The target, a lysozyme inhibitor LprI-like N-terminal domain-containing protein from Burkholderiales: MKSWIIAAACCTVATAWAGPTCEGLRTEFDTMACLHRIYQEAEQGLGTRYQELVSLLDADGRKRLRGGQLAWLKSRNTSCSQRKGTSTLIDPRCMAEVTTARTQWLQERIGECRGAAGCLNDRL

The starting design, a 63-residue minibinder: MIVNDDKKIGLVLFSNGKEYAWILDKDSGNVEFRPLDGPDEESEEEEKEFKEAAEEIKKEFLQ

Backbone model:
């Protein structure tokens, strides 16, 4: 309930969070499908934003970004999933939230590169 | 959190690359799997993975 009101106030902006909410859905499956969709869209956005940032960086910045992204992927996999035999158990809320947050982080770096400050490689 | 008092929900990625929702009913201990992408056409090998995953889910979330 409370989170829905905030989301409604943000309906005019295409922010990574303010759009979809997975609260108030009728079934647990609908909640899961919602979170899975948010995670998949966040993954697509992550890839797009990563390549966009790569295109704006010099060689040093690209090296720093790649290293940070690999470390982030390892951290996400440790935090949001567990390998069990041949399968992988995934926490979909963890995946959606962490991936969305990283995509937002990339967007902020892109904005810096295009703004007056320019790219700040030490932030990568 | 996707936690209900009587249910727990998650995702599982199987060896064939398919993703399913799993739903644990904490009262009964039953785990249900539902496909996220299109129709579910289970094979005998997939059924074995379902059973193994269900046991791991119960171990993790039923205590």
């Amino acid at each position: 309930m409370k989170s829905w009101i905030i989301a409604a106030a943000c309906c005019t902006v295409a922010t990574a969070w303010a759009g979809p909410t997975c609260e108030g859905l009728r079934t647990e499956f609908d909640t899961m499908a919602c979170l899975h969709r948010i995670y998949q869209e966040a993954e697509q956005g992550l890839g797009t934003r990563y390549q966009e940032l790569v295109s704006l960086l010099d060689a040093d910045g690209r090296k720093r970004l790649r290293g940070g992204q690999l470390a982030w992927l390892k951290s996400r996999n440790t935090s949001c999933s567990q390998r069990k035999g041949t399968s992988t158990l995934i926490d979909p809320r963890c995946m959606a939230e962490v991936t969305t947050a990283r995509t937002q982080w990339l967007q902020e770096r892109i904005g810096e590169c295009r703004g007056a400050a320019g790219c700040l490689n030490d932030r990568l | 959190m996707i936690v209900n008092d009587d249910k727990k929900i998650g995702l599982v990625l199987f060896s064939n690359g398919k993703e399913y929702a799993w739903i644990l009913d904490k009262d009964s201990g039953n785990v249900e799997f539902r496909p996220l992408d299109g129709p579910d056409e289970e094979s005998e090998e997939e059924e074995k993975e379902f059973k193994e995953a269900a046991e791991e889910i119960k171990k993790e979330f039923l205590q």

The site had two parts: a helical face bearing target E28, F29, M32 and H36, and a strand including target S87 to I90. The binder's second strand paired with that strand through backbone hydrogen bonds, from binder L11 to target I90 and from binder L13 to target T88. The binder's sheet lay against the helical face, while its helix reached target K84, T86 and L89.

All structures and binding effects described here were predicted by a model, and none is an experimental finding. Each variant was built on, and compared with, the best design so far, called the incumbent. Substitutions always refer to the binder.

## Variant 1: L11F

L11F, in the second strand, brought a large predicted gain and became the incumbent. Leucine had touched target M32, H36, I90 and P92. Phenylalanine kept the last three and the backbone bond, and exchanged M32 for L35 and Y39. Its ring may have filled this largely hydrophobic patch better in the starting design, although neighboring contacts shifted too.

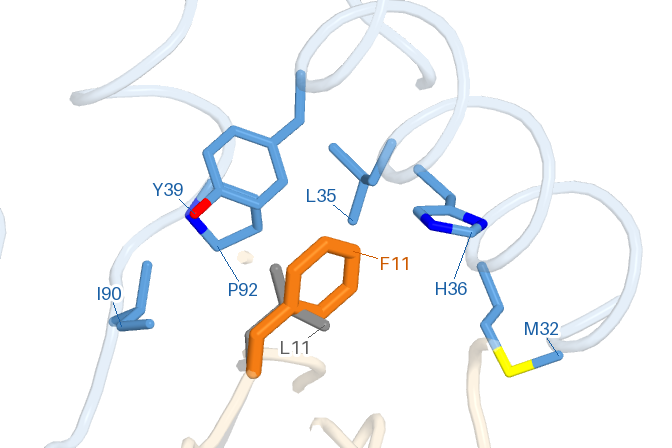
L11F beside target M32, L35, H36, Y39, I90 and P92, with the old side chain gray, the new one orange and target residues blue. Here and below, any dashes link polar atoms that lie close in one sampled model; some don't hold up in repeat predictions, and the text doesn't count them.

## Variant 2: I9M, S15P, E19L, E52K

Together, I9M, S15P, E19L and E52K improved predicted binding, and all were carried forward. In the second strand, M9 kept target E28 and traded T31 and L35 for M32. Loop residue P15 rested against target T86, which serine had only grazed. In the third strand, L19 gave up a hydrogen bond to target Y39, while helix residue K52 came just within reach of T86. Closer nonpolar packing may have helped, but no single substitution could be credited.

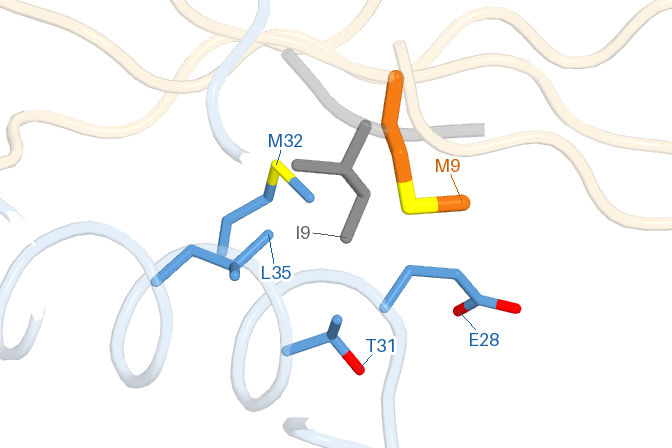
I9M with target E28, T31, M32 and L35.

## Variant 3: K8V

With K8V, computed binding went up, making this the incumbent. Neither side chain at this second-strand position made lasting contact with the target. Valine favors strands and may have steadied the one that pairs with the target. Binder M1 also settled against target L89, I90 and D91, while binder I2 left M32 and L35, so the effect was probably indirect.

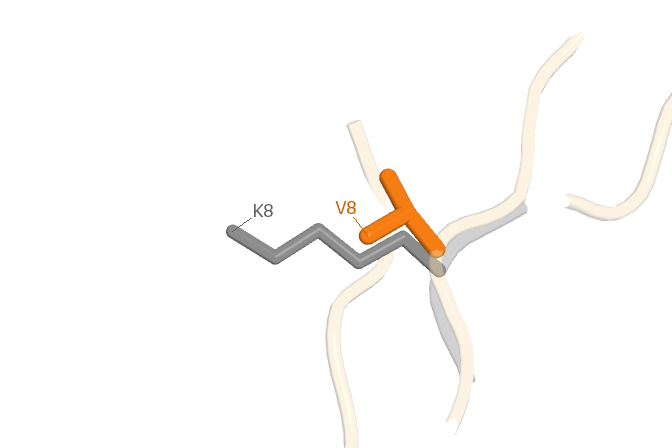
K8V, with no target residue near enough to draw.

## Variant 4: I2F

I2F was predicted to impair binding and was discarded. From the first strand, isoleucine had leaned on target P92, whereas phenylalanine lay against T31 and M32. The bulkier ring perhaps fitted poorly beside P92, and its new contacts apparently did not compensate.

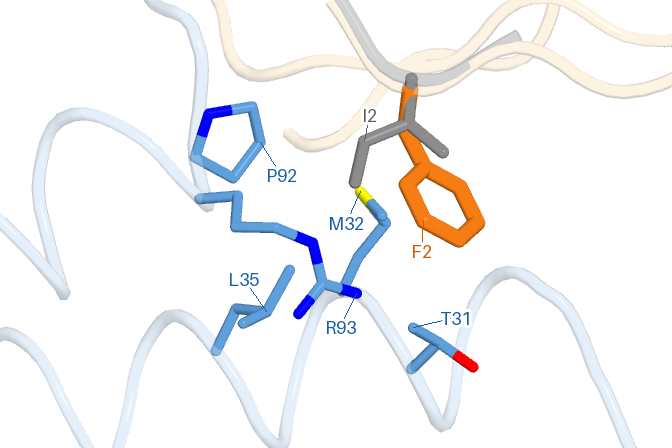
I2F with target T31, M32, L35, P92 and R93.

## Variant 5: L36F

Predicted binding was unchanged by L36F, so leucine stayed. This loop residue had touched target H36, and the ring added M32 and A33. Covering more of the helical face from here brought no evident benefit.

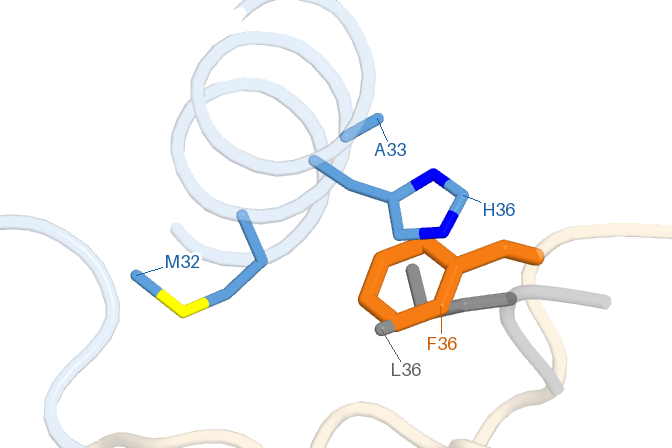
L36F with target M32, A33 and H36.

## Variant 6: F11L

F11L left computed binding about level, and F11 was retained. Leucine kept target H36, P92 and the backbone bond to I90, but lost packing against M32, L35 and I90. Meanwhile binder I2, L19 and L36 gained contacts on the helical face. These may have compensated, suggesting that the ring's advantage in variant 1 depended on its surroundings.

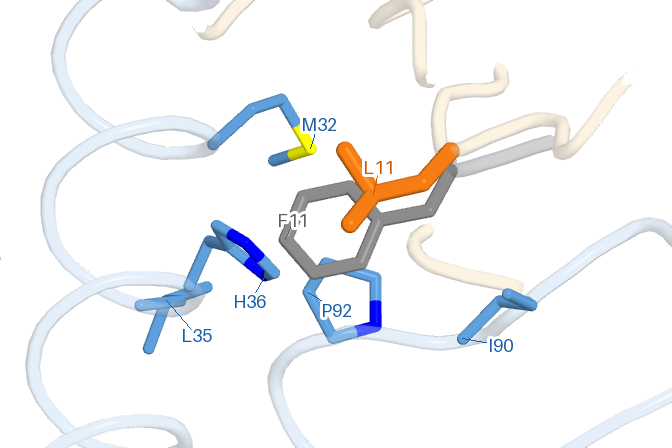
F11L with target M32, L35, H36, I90 and P92.

## Variant 7: F11W, D37E, E49K, F61L

The combination of F11W, D37E, E49K and F61L was less likely to bind, by the model, and was dropped. W11 added target Y39, M95 and a hydrogen bond to the M32 backbone. Loop residue E37 preserved the bonds to target H36 and Q40. In the helix, K49 lost the bond to target T86, and L61 lost faint contacts with Q82 and L89. Binder M1 also came away from the target. These losses may have outweighed the added contacts, but the cause was not isolated.

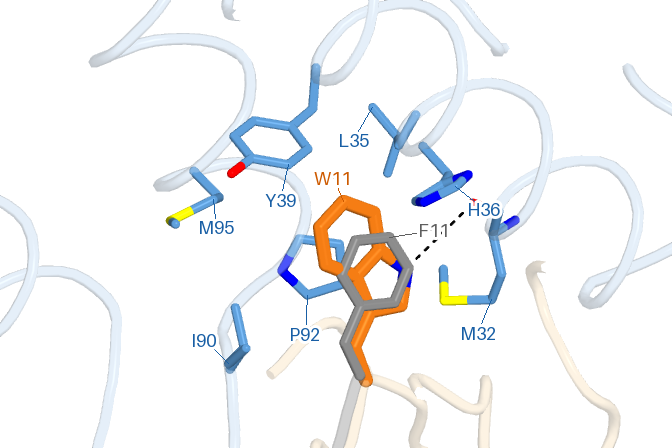
F11W with target M32, L35, H36, Y39, I90, P92 and M95.

## Variant 8: D37E

Alone, D37E made no appreciable predicted difference and was not adopted. Aspartate had hydrogen-bonded to target H36 and Q40. The longer glutamate bonded only to H36 but also packed against it, so either acid seemed adequate.

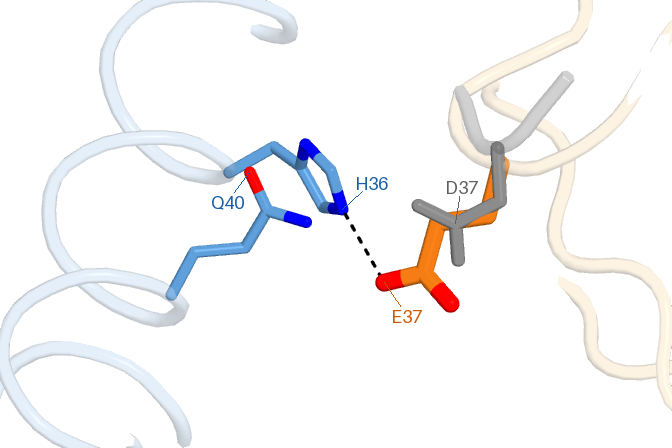
D37E with target H36 and Q40.

## Variant 9: I57H

Computed binding went down with I57H, and the incumbent stood. Isoleucine had packed from the helix onto target L89, but the more polar histidine made no stable contact. Binder E49 also lost target T86, and binder E56 lost K84, suggesting that this hydrophobic contact helped hold the helix in place.

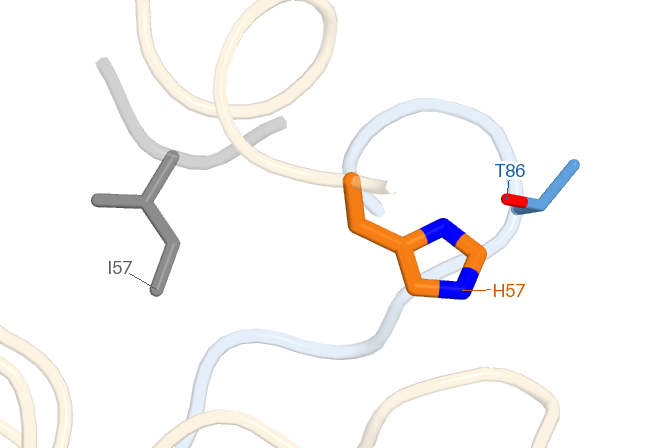
I57H with target T86, the old binder overlaid on the new pose.

## Variant 10: F14Y

F14Y gave a predicted loss and was set aside. Both rings packed against target S87 from the second strand, so the contacts did not explain the result.

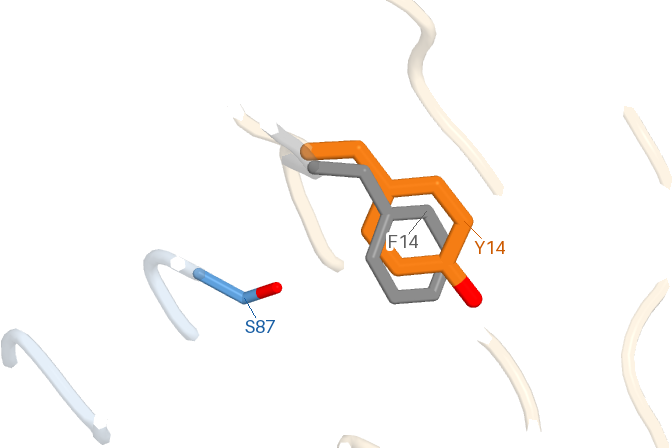
F14Y with target S87.

## Variant 11: E60Q

After E60Q, predicted binding was much the same, and E60 remained. This helix residue exchanged a salt bridge with target K84 for hydrogen bonds to Q82 and K84. A neutral polar partner apparently served as well as a charged one.

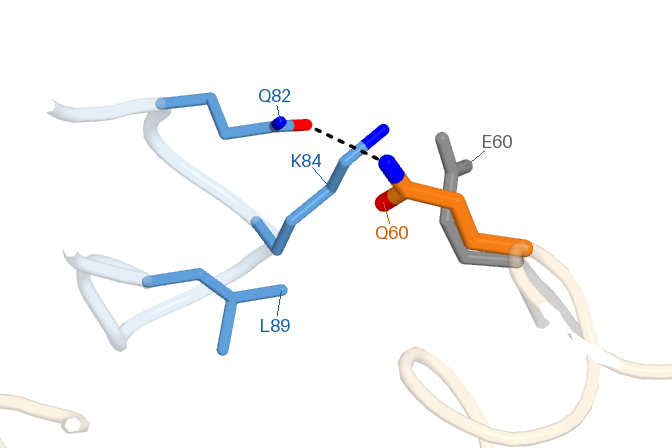
E60Q with target Q82, K84 and L89.

## Variant 12: F11I, I23V, E32S, D37P

F11I, I23V, E32S and D37P jointly reduced predicted binding, and none was kept. I11 no longer reached target M32 or L35. V23, in the third strand, still touched target E28 and F29, and S32, in the fourth, still touched F29. P37, lacking a polar side chain, lost the bonds to target H36 and Q40. The lost contacts were plausible causes, but their effects could not be separated.

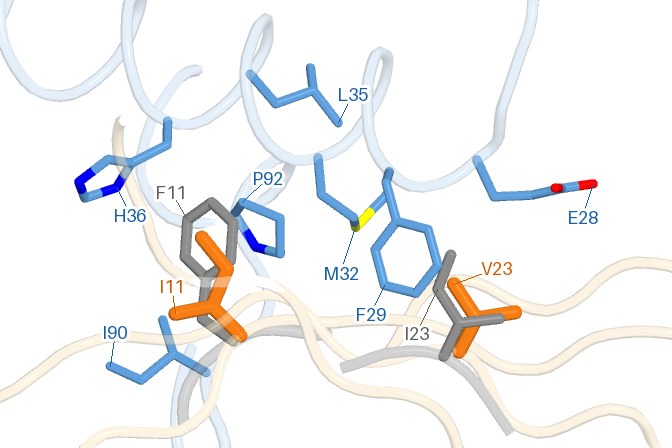
F11I and I23V with target E28, F29, M32, L35, H36, I90 and P92.

## Variant 13: E32V

E32V was neither more nor less likely to bind, by the model, leaving the incumbent in place. Both side chains lay against target F29, so this contact did not appear to need a charge.

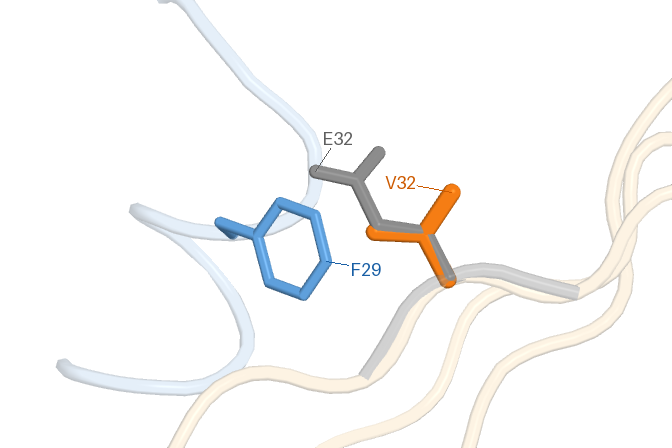
E32V with target F29.

## Variant 14: F11Y

Computed binding held steady with F11Y, which was not carried forward. Tyrosine lost target L35 but kept the other contacts and added hydrogen bonds to the backbone of M32 and H36. Those bonds may only have repaid the cost of taking a hydroxyl out of water.

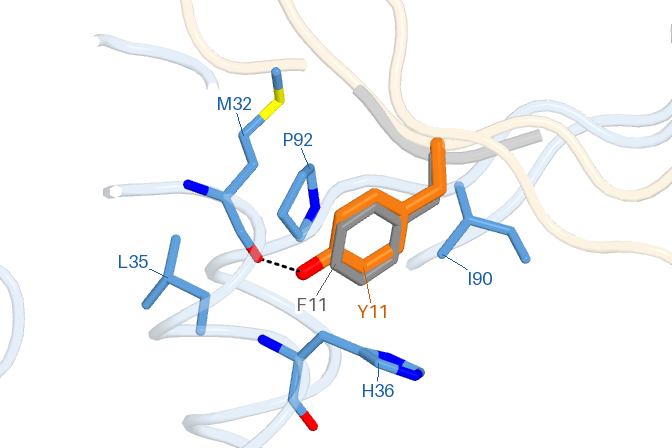
F11Y with target M32, L35, H36, I90 and P92.

## Variant 15: L19S

L19S produced neither a predicted gain nor a loss, and leucine stayed. It had only brushed target H36 and I90, and serine made no persistent contact, so this side chain probably contributed little. The bond from binder E49 to target T86 also disappeared without evident cost.

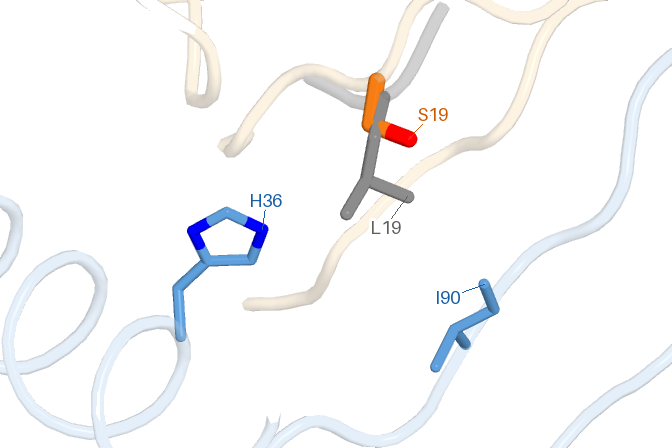
L19S with target H36 and I90.

## Variant 16: L13F

Predicted binding was reduced by L13F, which was rejected. The backbone bond to target T88 survived, leaving no explanation in the contacts. The larger ring may have fitted less comfortably within the binder.

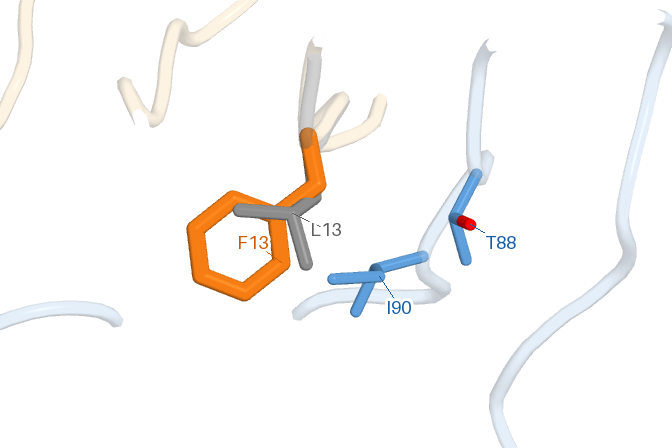
L13F with target T88 and I90.

## Variant 17: E49D

E49D left predicted binding essentially unchanged, and the incumbent was retained. The shorter aspartate scarcely reached target T86, to which glutamate had hydrogen-bonded. As in variant 15, that bond seemed dispensable.

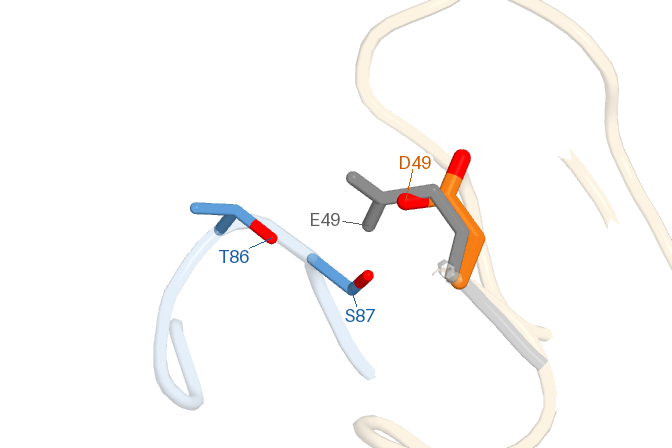
E49D with target T86 and S87.

## The final design

The best design was variant 3, carrying K8V, I9M, L11F, S15P, E19L and E52K. It had a confidently modelled interface and was far more likely to bind than the start, by the model.

Its sequence: MIVNDDKVMGFVLFPNGKLYAWILDKDSGNVEFRPLDGPDEESEEEEKEFKKAAEEIKKEFLQ

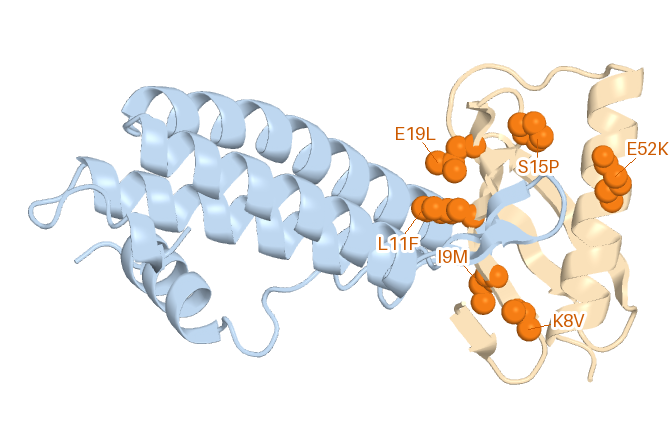
The final complex, target pale blue and binder pale orange, with side chains that differ from the start shown as orange spheres.

## What the target wants

The predictions favored a binder strand paired with target T88 and I90 through the backbone at positions 13 and 11. Position 11 suited a sizeable hydrophobic side chain facing target M32, L35, H36 and P92. Phenylalanine gave the large early gain, though leucine and tyrosine matched it in the improved design. Valine was favored over lysine at position 8, and M9 and P15 arrived as part of a favorable group.

Around this strand, the model preferred I2 against target P92 and a hydrophobic I57 against target L89. Either acid at position 37 could engage target H36, while positions 19, 32, 36, 49 and 60 tolerated the single substitutions tried. The predictions argued against phenylalanine at 2 or 13, tyrosine at 14 and histidine at 57, and extra contacts alone were no reliable sign of better computed binding.